Scientist: The target is a nucleotidyltransferase domain-containing protein from unclassified Collinsella.

Target sequence: MRTLEEARNTLQISQEDIDFIIEGILRAGEPIVIIAYGSRARGEADEYSDYDILCLSALEGCELKEHSLAADGELWGLARDLDFLVLNVDEFRAGLKAGNEFACDVDRDGVVLYGTV

Starting minibinder: RRPRRAVLRYRGYRLELVPREINGRTHVSIKIKPIRNADDADDGGLSRAAFYSKLRSEYDKLFPQ

Modelled complex:
């Protein structure tokens, strides 16, 4: 994964929108890491492409569901479509070890917006 | 059998709950889309609490564990 500083021009997400996303997620609870992925992270997006955001959390089960719904409640207001997904961090790491395509794509192309993996 | 997508509207946004298979497990993505057409923005005047009750119910249908 790359840092925001390394990939800022590739993402084409304004700092205002990045701050909005981070602050909204943090109001709902602190994740381990917030990652931008998908076409914007690959440099394949245009100005109007969706924001694809992955949040890795220490939570699991019902608590992870409640965190996901609470974070959703803080993320309305963007002018772009937002695809928001919350995963348990250990499940994501296990997916990487097992060669899961989604986990591997995120690891290869992802841009860290907040925290560390 | 694939779980179906759920679509809800609230405060000028279209919210979609989309099941995803990741590493053999079902997860739910939340897609939040601003409504650009005023006629599509009508959500029936739901309160926040009523909306979240409905959203949680739809989430549980897609993630039935």
């Amino acid at each position: 994964m790359r840092t925001l500083e390394e990939a800022r021009n590739t993402l084409q997400i304004s700092q205002e929108d990045i701050d909005f996303i981070i602050e909204g997620i943090l109001r709902a609870g602190e994740p381990i890491v917030i990652i931008a992925y998908g076409s914007r992270a690959r440099g394949e997006a245009d100005e109007y492409s969706d924001y694809d955001i992955l949040c890795l959390s220490a939570l699991e089960g019902c608590e992870l569901k409640e965190h996901s719904l609470a974070a959703d409640g803080e993320l309305w207001g963007l002018a772009r479509d937002l695809d928001f997904l919350v995963l348990n961090v250990d499940e994501f790491r296990a997916g990487l070890k097992a060669g899961n395509e989604f986990a591997c794509d995120v690891d290869r192309d992802g841009v860290v917006l907040y925290g560390t993996v | 059998r694939r779980p179906r997508r759920a679509v809800l509207r609230y405060r000028g946004y279209r919210l979609e709950l989309v099941p995803r298979e990741i590493n053999g497990r079902t997860h739910v993505s939340i897609k939040i889309k601003p409504i650009r057409n005023a006629d599509d923005a009508d959500d029936g005047g739901l309160s926040r609490a009523a909306f979240y009750s409905k959203l949680r119910s739809e989430y549980d249908k897609l993630f039935p564990q």

Colleague: All structures and binding effects here are computed by a model rather than measured.

Scientist: What does I30V/R48E/D60V do to the binder?

Colleague: Predicted binding is essentially unchanged, so the starting design remains the baseline. V30 keeps the backbone hydrogen bonding that pairs its strand with target F84. Helix position 48 hardly touched the target anyway. V60 loses the salt bridge to target K65, though new hydrogen bonds from binder Y59 may compensate.

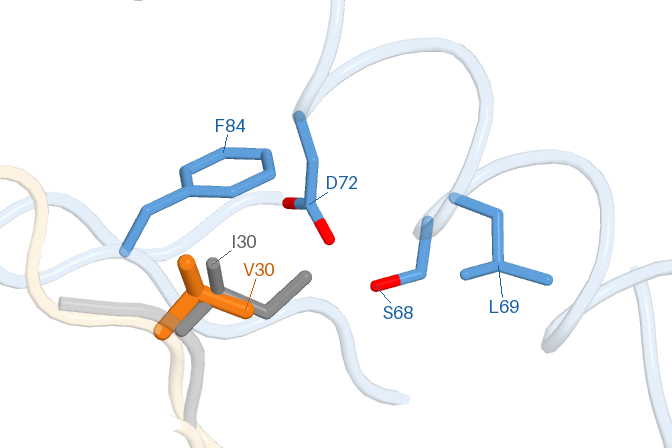
I30V near target S68, L69, D72 and F84, with the old side chain gray, the new one orange and the target blue. Only one of the repeated predictions is pictured each time, with dashes for its possible hydrogen bonds; the text counts only contacts that most of the models share.

Scientist: And K33F/P34V/L55F?

Colleague: The modelled interface deteriorates, and the edits are dropped. Strand residues F33 and V34 still meet the target's A79–D81 loop, and helix residue F55 adds contact with target D72. But binder R36 and Y52 lose hydrogen bonds, and F33 replaces a positive charge beside the acidic target D81, which probably suits it less.

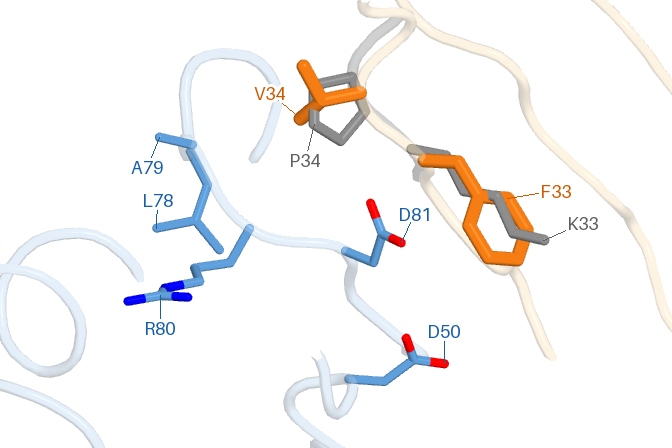
P34V and K33F beside target A79, R80 and D81.

Scientist: How about R20Y/N23H/R48E/R56A?

Colleague: Predicted affinity is lower, so the baseline stays. Strand residue R20 hydrogen-bonded to target Y37 and lay against F102, whereas tyrosine meets only L85. In the binder's loop, H23 trades target N100 for A94. On the helix, A56 cannot form arginine's salt bridge to target E66. Any of these could contribute.

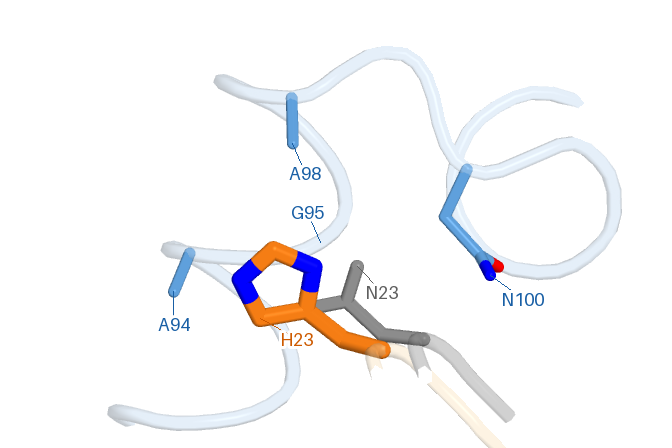
N23H near target A94, G95, A98 and N100.

Scientist: What happens with R11A/H27R/Y52R?

Colleague: There is a predicted gain, and this mutant becomes the baseline. Loop residue A11 settles against target W76, which arginine only grazed. Strand residue R27 turns a hydrogen bond with target E91 into a salt bridge, while binder R25 loses its own. Helix residue R52 makes the same switch with target D72. Pairing arginines with these acids plausibly helps, but no edit is isolated.

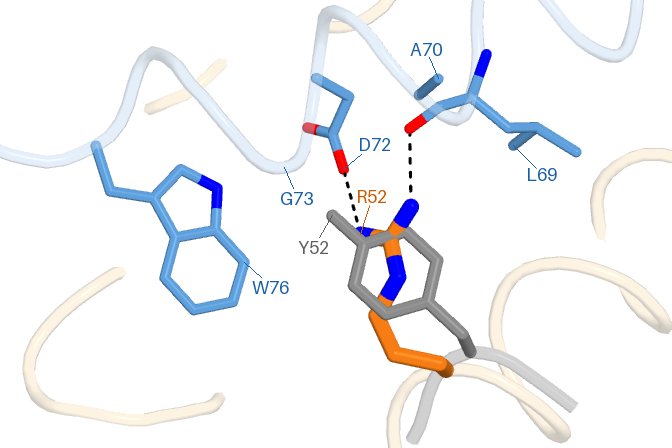
Y52R beside target L69, D72 and G73.

Scientist: What about Y10F/L15I?

Colleague: Predicted binding is improved, and both edits carry forward. These strand positions touch target W76 before and after. Removing a hydroxyl and shifting a branch may fit the tryptophan's broad ring better. Binder I30 and I32 also gain contacts while Y13 loses some, so the cause is uncertain.

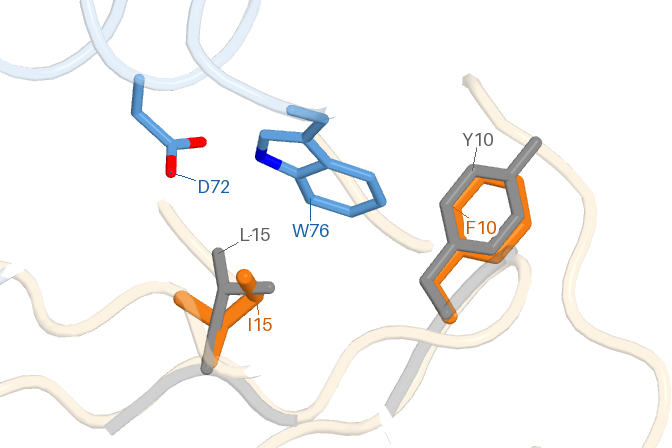
L15I and Y10F near target D72 and W76.

Scientist: And N23K/Y59M/D60T?

Colleague: That gives a predicted loss and is set aside. K23 only skims target G95 and N100, where asparagine sat closely. On the helix, M59 keeps target K65 and L69 but loses S68, and T60 offers K65 a hydrogen bond instead of a salt bridge. An earlier mutant tolerated losing that bridge, so the other edits seem likelier causes.

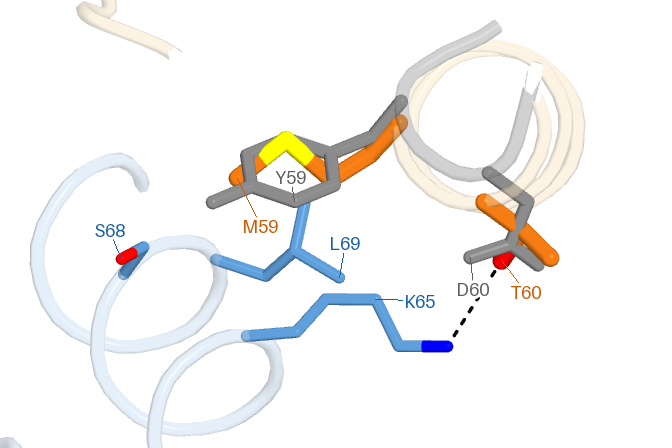
Y59M and D60T facing target K65, S68 and L69.

Scientist: How does R20K/R25P/R27M/S29N fare?

Colleague: Predicted affinity falls, and the baseline holds. K20 keeps the charge but loses target Y37 and F102, suggesting that arginine's reach and flat tip matter. M27 touches target L64 and L87 but gives up the E91 salt bridge, which P25 cannot replace. N29 swaps a hydrogen bond to target D83 for one to the F84 backbone.

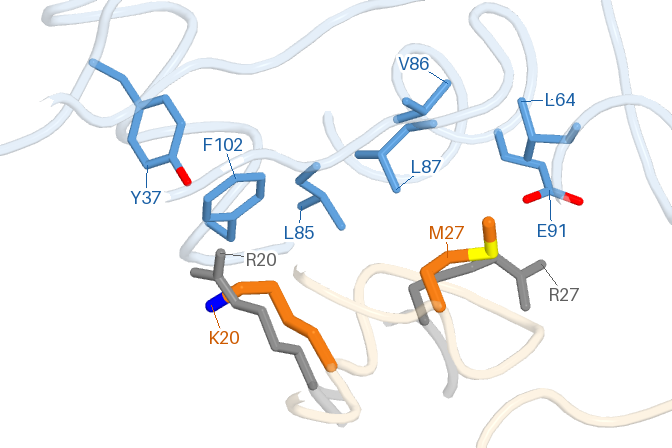
R27M and R20K among target Y37, L64, L85, L87, E91 and F102.

Scientist: What does I22A/N23G/Y59R do?

Colleague: The predicted loss is large, and none of it is kept. Strand residue I22 spanned target L87 and F102, but alanine reaches only L87. G23 has little hold on the target. R59 bonds to target S68 and D72 but abandons the ring's packing against K65 and L69. New polar bonds apparently do not repay so much lost packing.

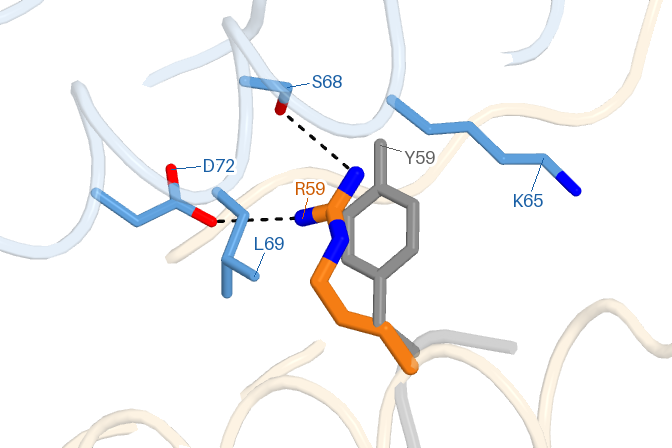
Y59R near target K65, S68, L69 and D72.

Scientist: And L46M/F51Y/K54A?

Colleague: Predicted binding holds about level, so the baseline stands. Positions 46 and 54 make no lasting contact either way. Helix residue Y51 stays against target W76 and adds a hydrogen bond to D72, without evident net benefit.

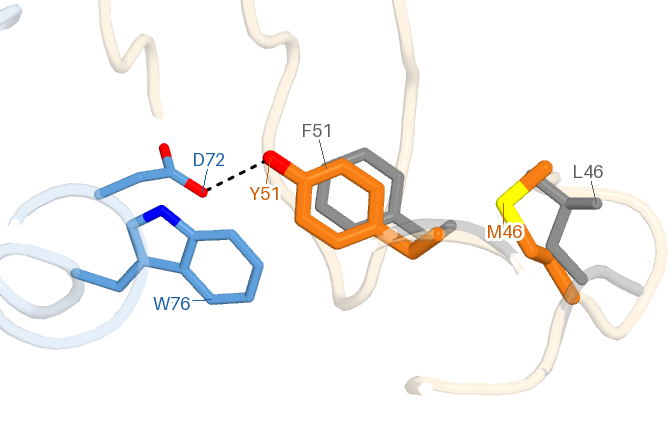
F51Y and L46M, with target D72 and W76.

Scientist: What about I15V/R20Q/R36V?

Colleague: Predicted binding is reduced, and the mutant is discarded. V15 still meets target W76, but Q20 loses the hydrogen bond to target Y37. Loop residue V36 gives up both the salt bridge to target D81 and the bond to the A79 backbone. The missing arginines are the likelier cost.

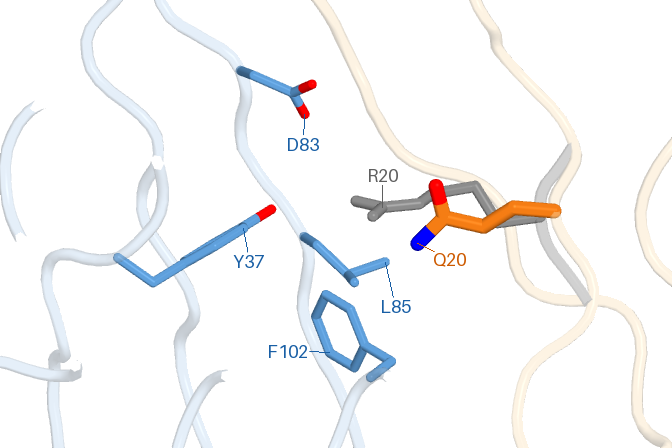
R20Q near target Y37, D83, L85 and F102.

Scientist: And R20D/N23D/R56V?

Colleague: The modelled interface deteriorates, leaving the baseline in place. D20 falls out of contact, and D23 only brushes target E91, G95 and N100. V56 keeps target L69 but loses the E66 salt bridge. Added negative charge probably suits this acid-rich surface poorly.

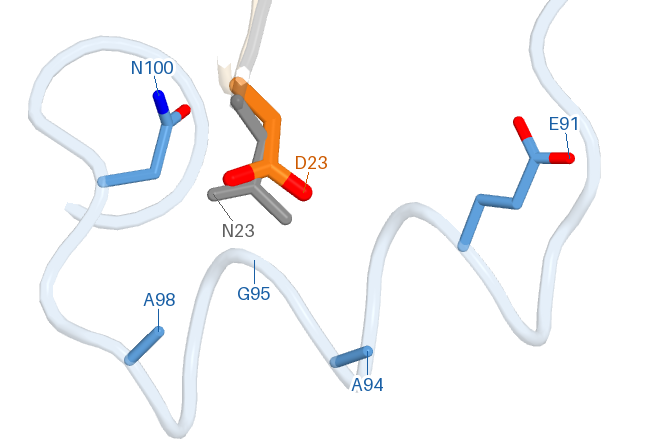
N23D near target E91, G95 and N100.

Scientist: What comes of K31S/K33E?

Colleague: Predicted affinity is lower, so both lysines stay. They lie along the pairing strand, against target D83 and D81 respectively. Serine hardly reaches D83, and glutamate puts a negative charge beside D81, where repulsion is likely.

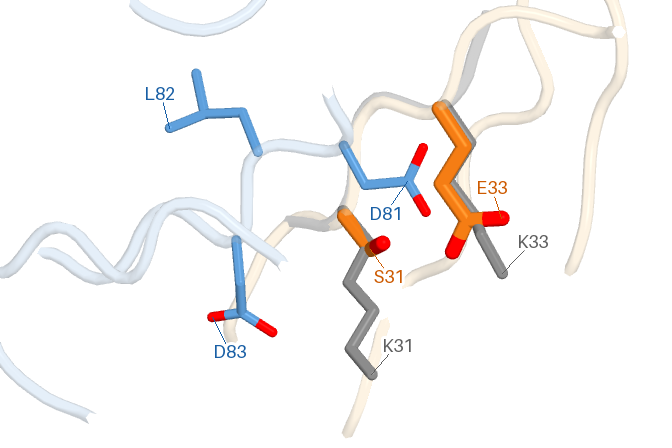
K31S and K33E opposite target D81, L82 and D83.

Scientist: How about I30Y/R52E/Y59M?

Colleague: It brings a predicted loss and is not adopted. Y30 adds hydrogen bonds to target S68 and the L69 backbone, but binder I32 loses target D72 and L75, perhaps through crowding. E52 forfeits the D72 salt bridge, and M59 again loses target S68.

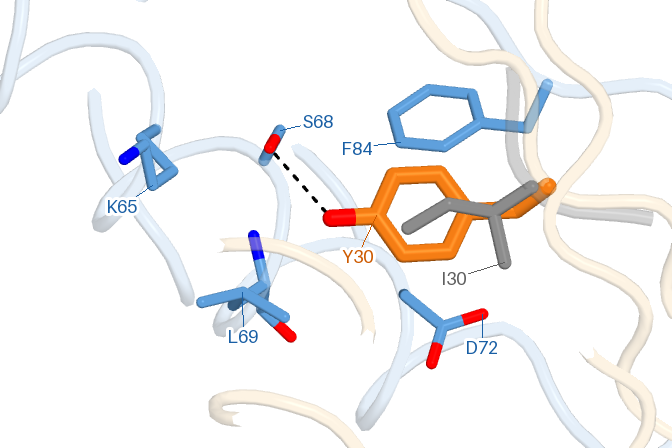
I30Y among target S68, L69, D72 and F84.

Scientist: And V7I/A50D/F51Y/Y59F?

Colleague: The modelled interface improves, making this the baseline. I7 and D50 sit away from the target. F59 keeps the ring against target K65, S68 and L69. Y51 hydrogen-bonds to target D72, while binder R52 loses its salt bridge there. F51Y appeared earlier in a neutral mutant, so Y59F may matter, but the contacts do not settle it.

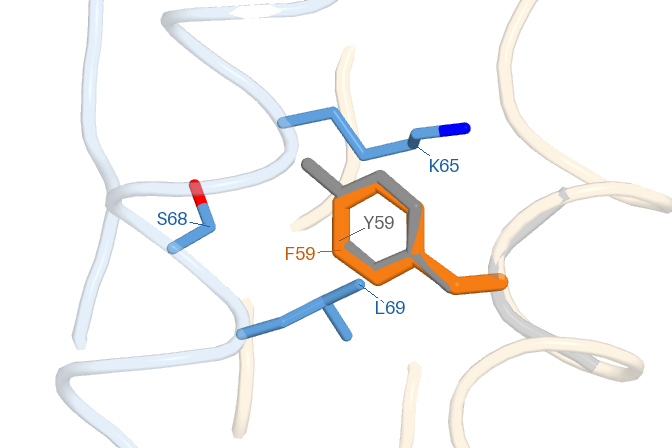
Y59F against target K65, S68 and L69.

Scientist: What does A38P/F63A do?

Colleague: Predicted affinity is about the same, and the baseline is retained. Loop position 38 stays clear of the target. A63, near the binder's end, loses contact with target G61 and K65, so that packing seems dispensable.

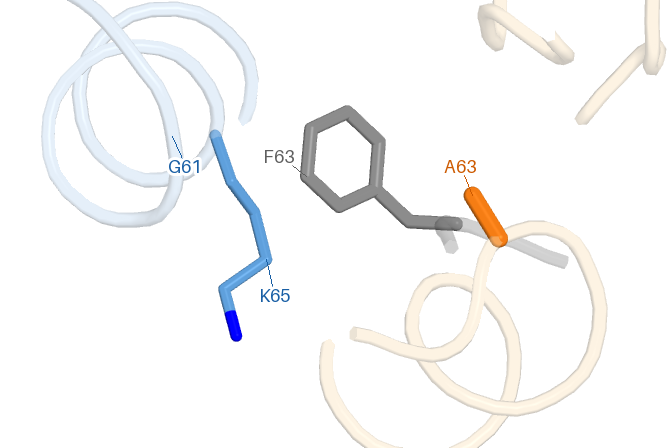
F63A near target G61 and K65.

Scientist: And F10W/A11E/R20I/R56Q?

Colleague: Predicted binding is reduced, so these edits are dropped. W10 still touches target W76, but E11 scarcely does. I20 loses the hydrogen bond to target Y37 and the salt bridge R20 now makes with D83. Q56 escapes the like charge of target K65 but sacrifices the E66 salt bridge and close contact with L69.

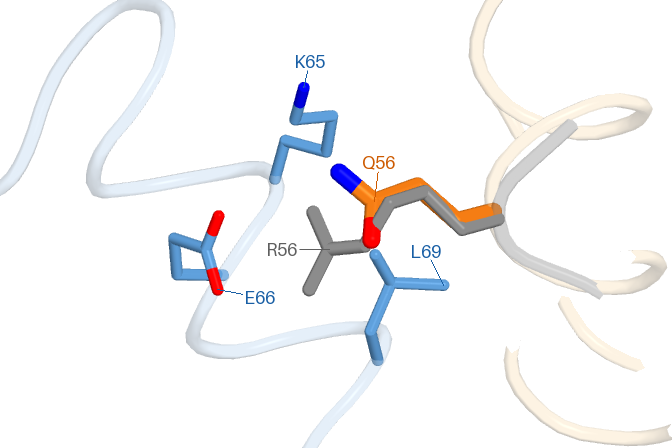
R56Q near target K65, E66 and L69.

Scientist: Which design comes out on top?

Colleague: The baseline carrying V7I/Y10F/R11A/L15I/H27R/A50D/F51Y/Y52R/Y59F. Its predicted binding is far better than the start's, and its interface is modelled with confidence.

Final sequence: RRPRRAILRFAGYRIELVPREINGRTRVSIKIKPIRNADDADDGGLSRADYRSKLRSEFDKLFPQ

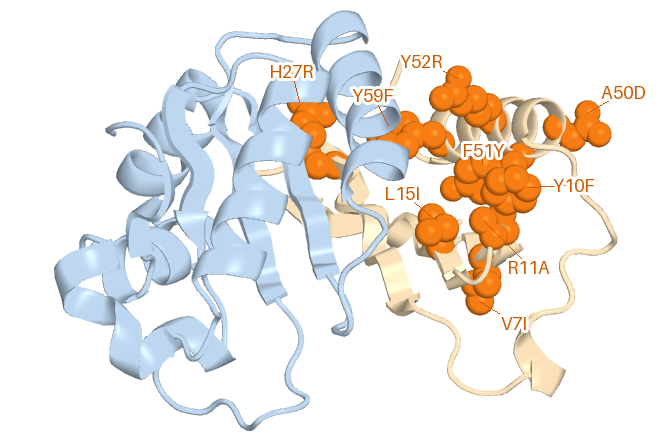
The final complex, with the target pale blue, the binder pale orange and the side chains that differ from the start as orange spheres.

Scientist: So what does this target want from a binder?

Colleague: The predictions favor a strand whose positions 30 and 32, both isoleucine here, pair with the backbone of target F84 and L82. Binder F10, A11, Y13, I15, I32 and Y51 surround target W76 with nonpolar surface. I22 covers target L87 and F102, N23 fits against G95 and N100, and an aromatic ring at 59 rests on the helix at K65 and L69.

Around that core, they favor long, positive side chains facing the target's acids: binder R20 and K31 at D83, R27 at E91, K33 and R36 at D81, and R56 at E66. Every mutant replacing R20, N23 or R56 has lower predicted affinity, though always alongside other edits. Binder positions 38, 46, 54 and 63 look tolerant. The predictions argue against placing acids opposite the target's acids, shrinking I22 or giving up the ring at 59.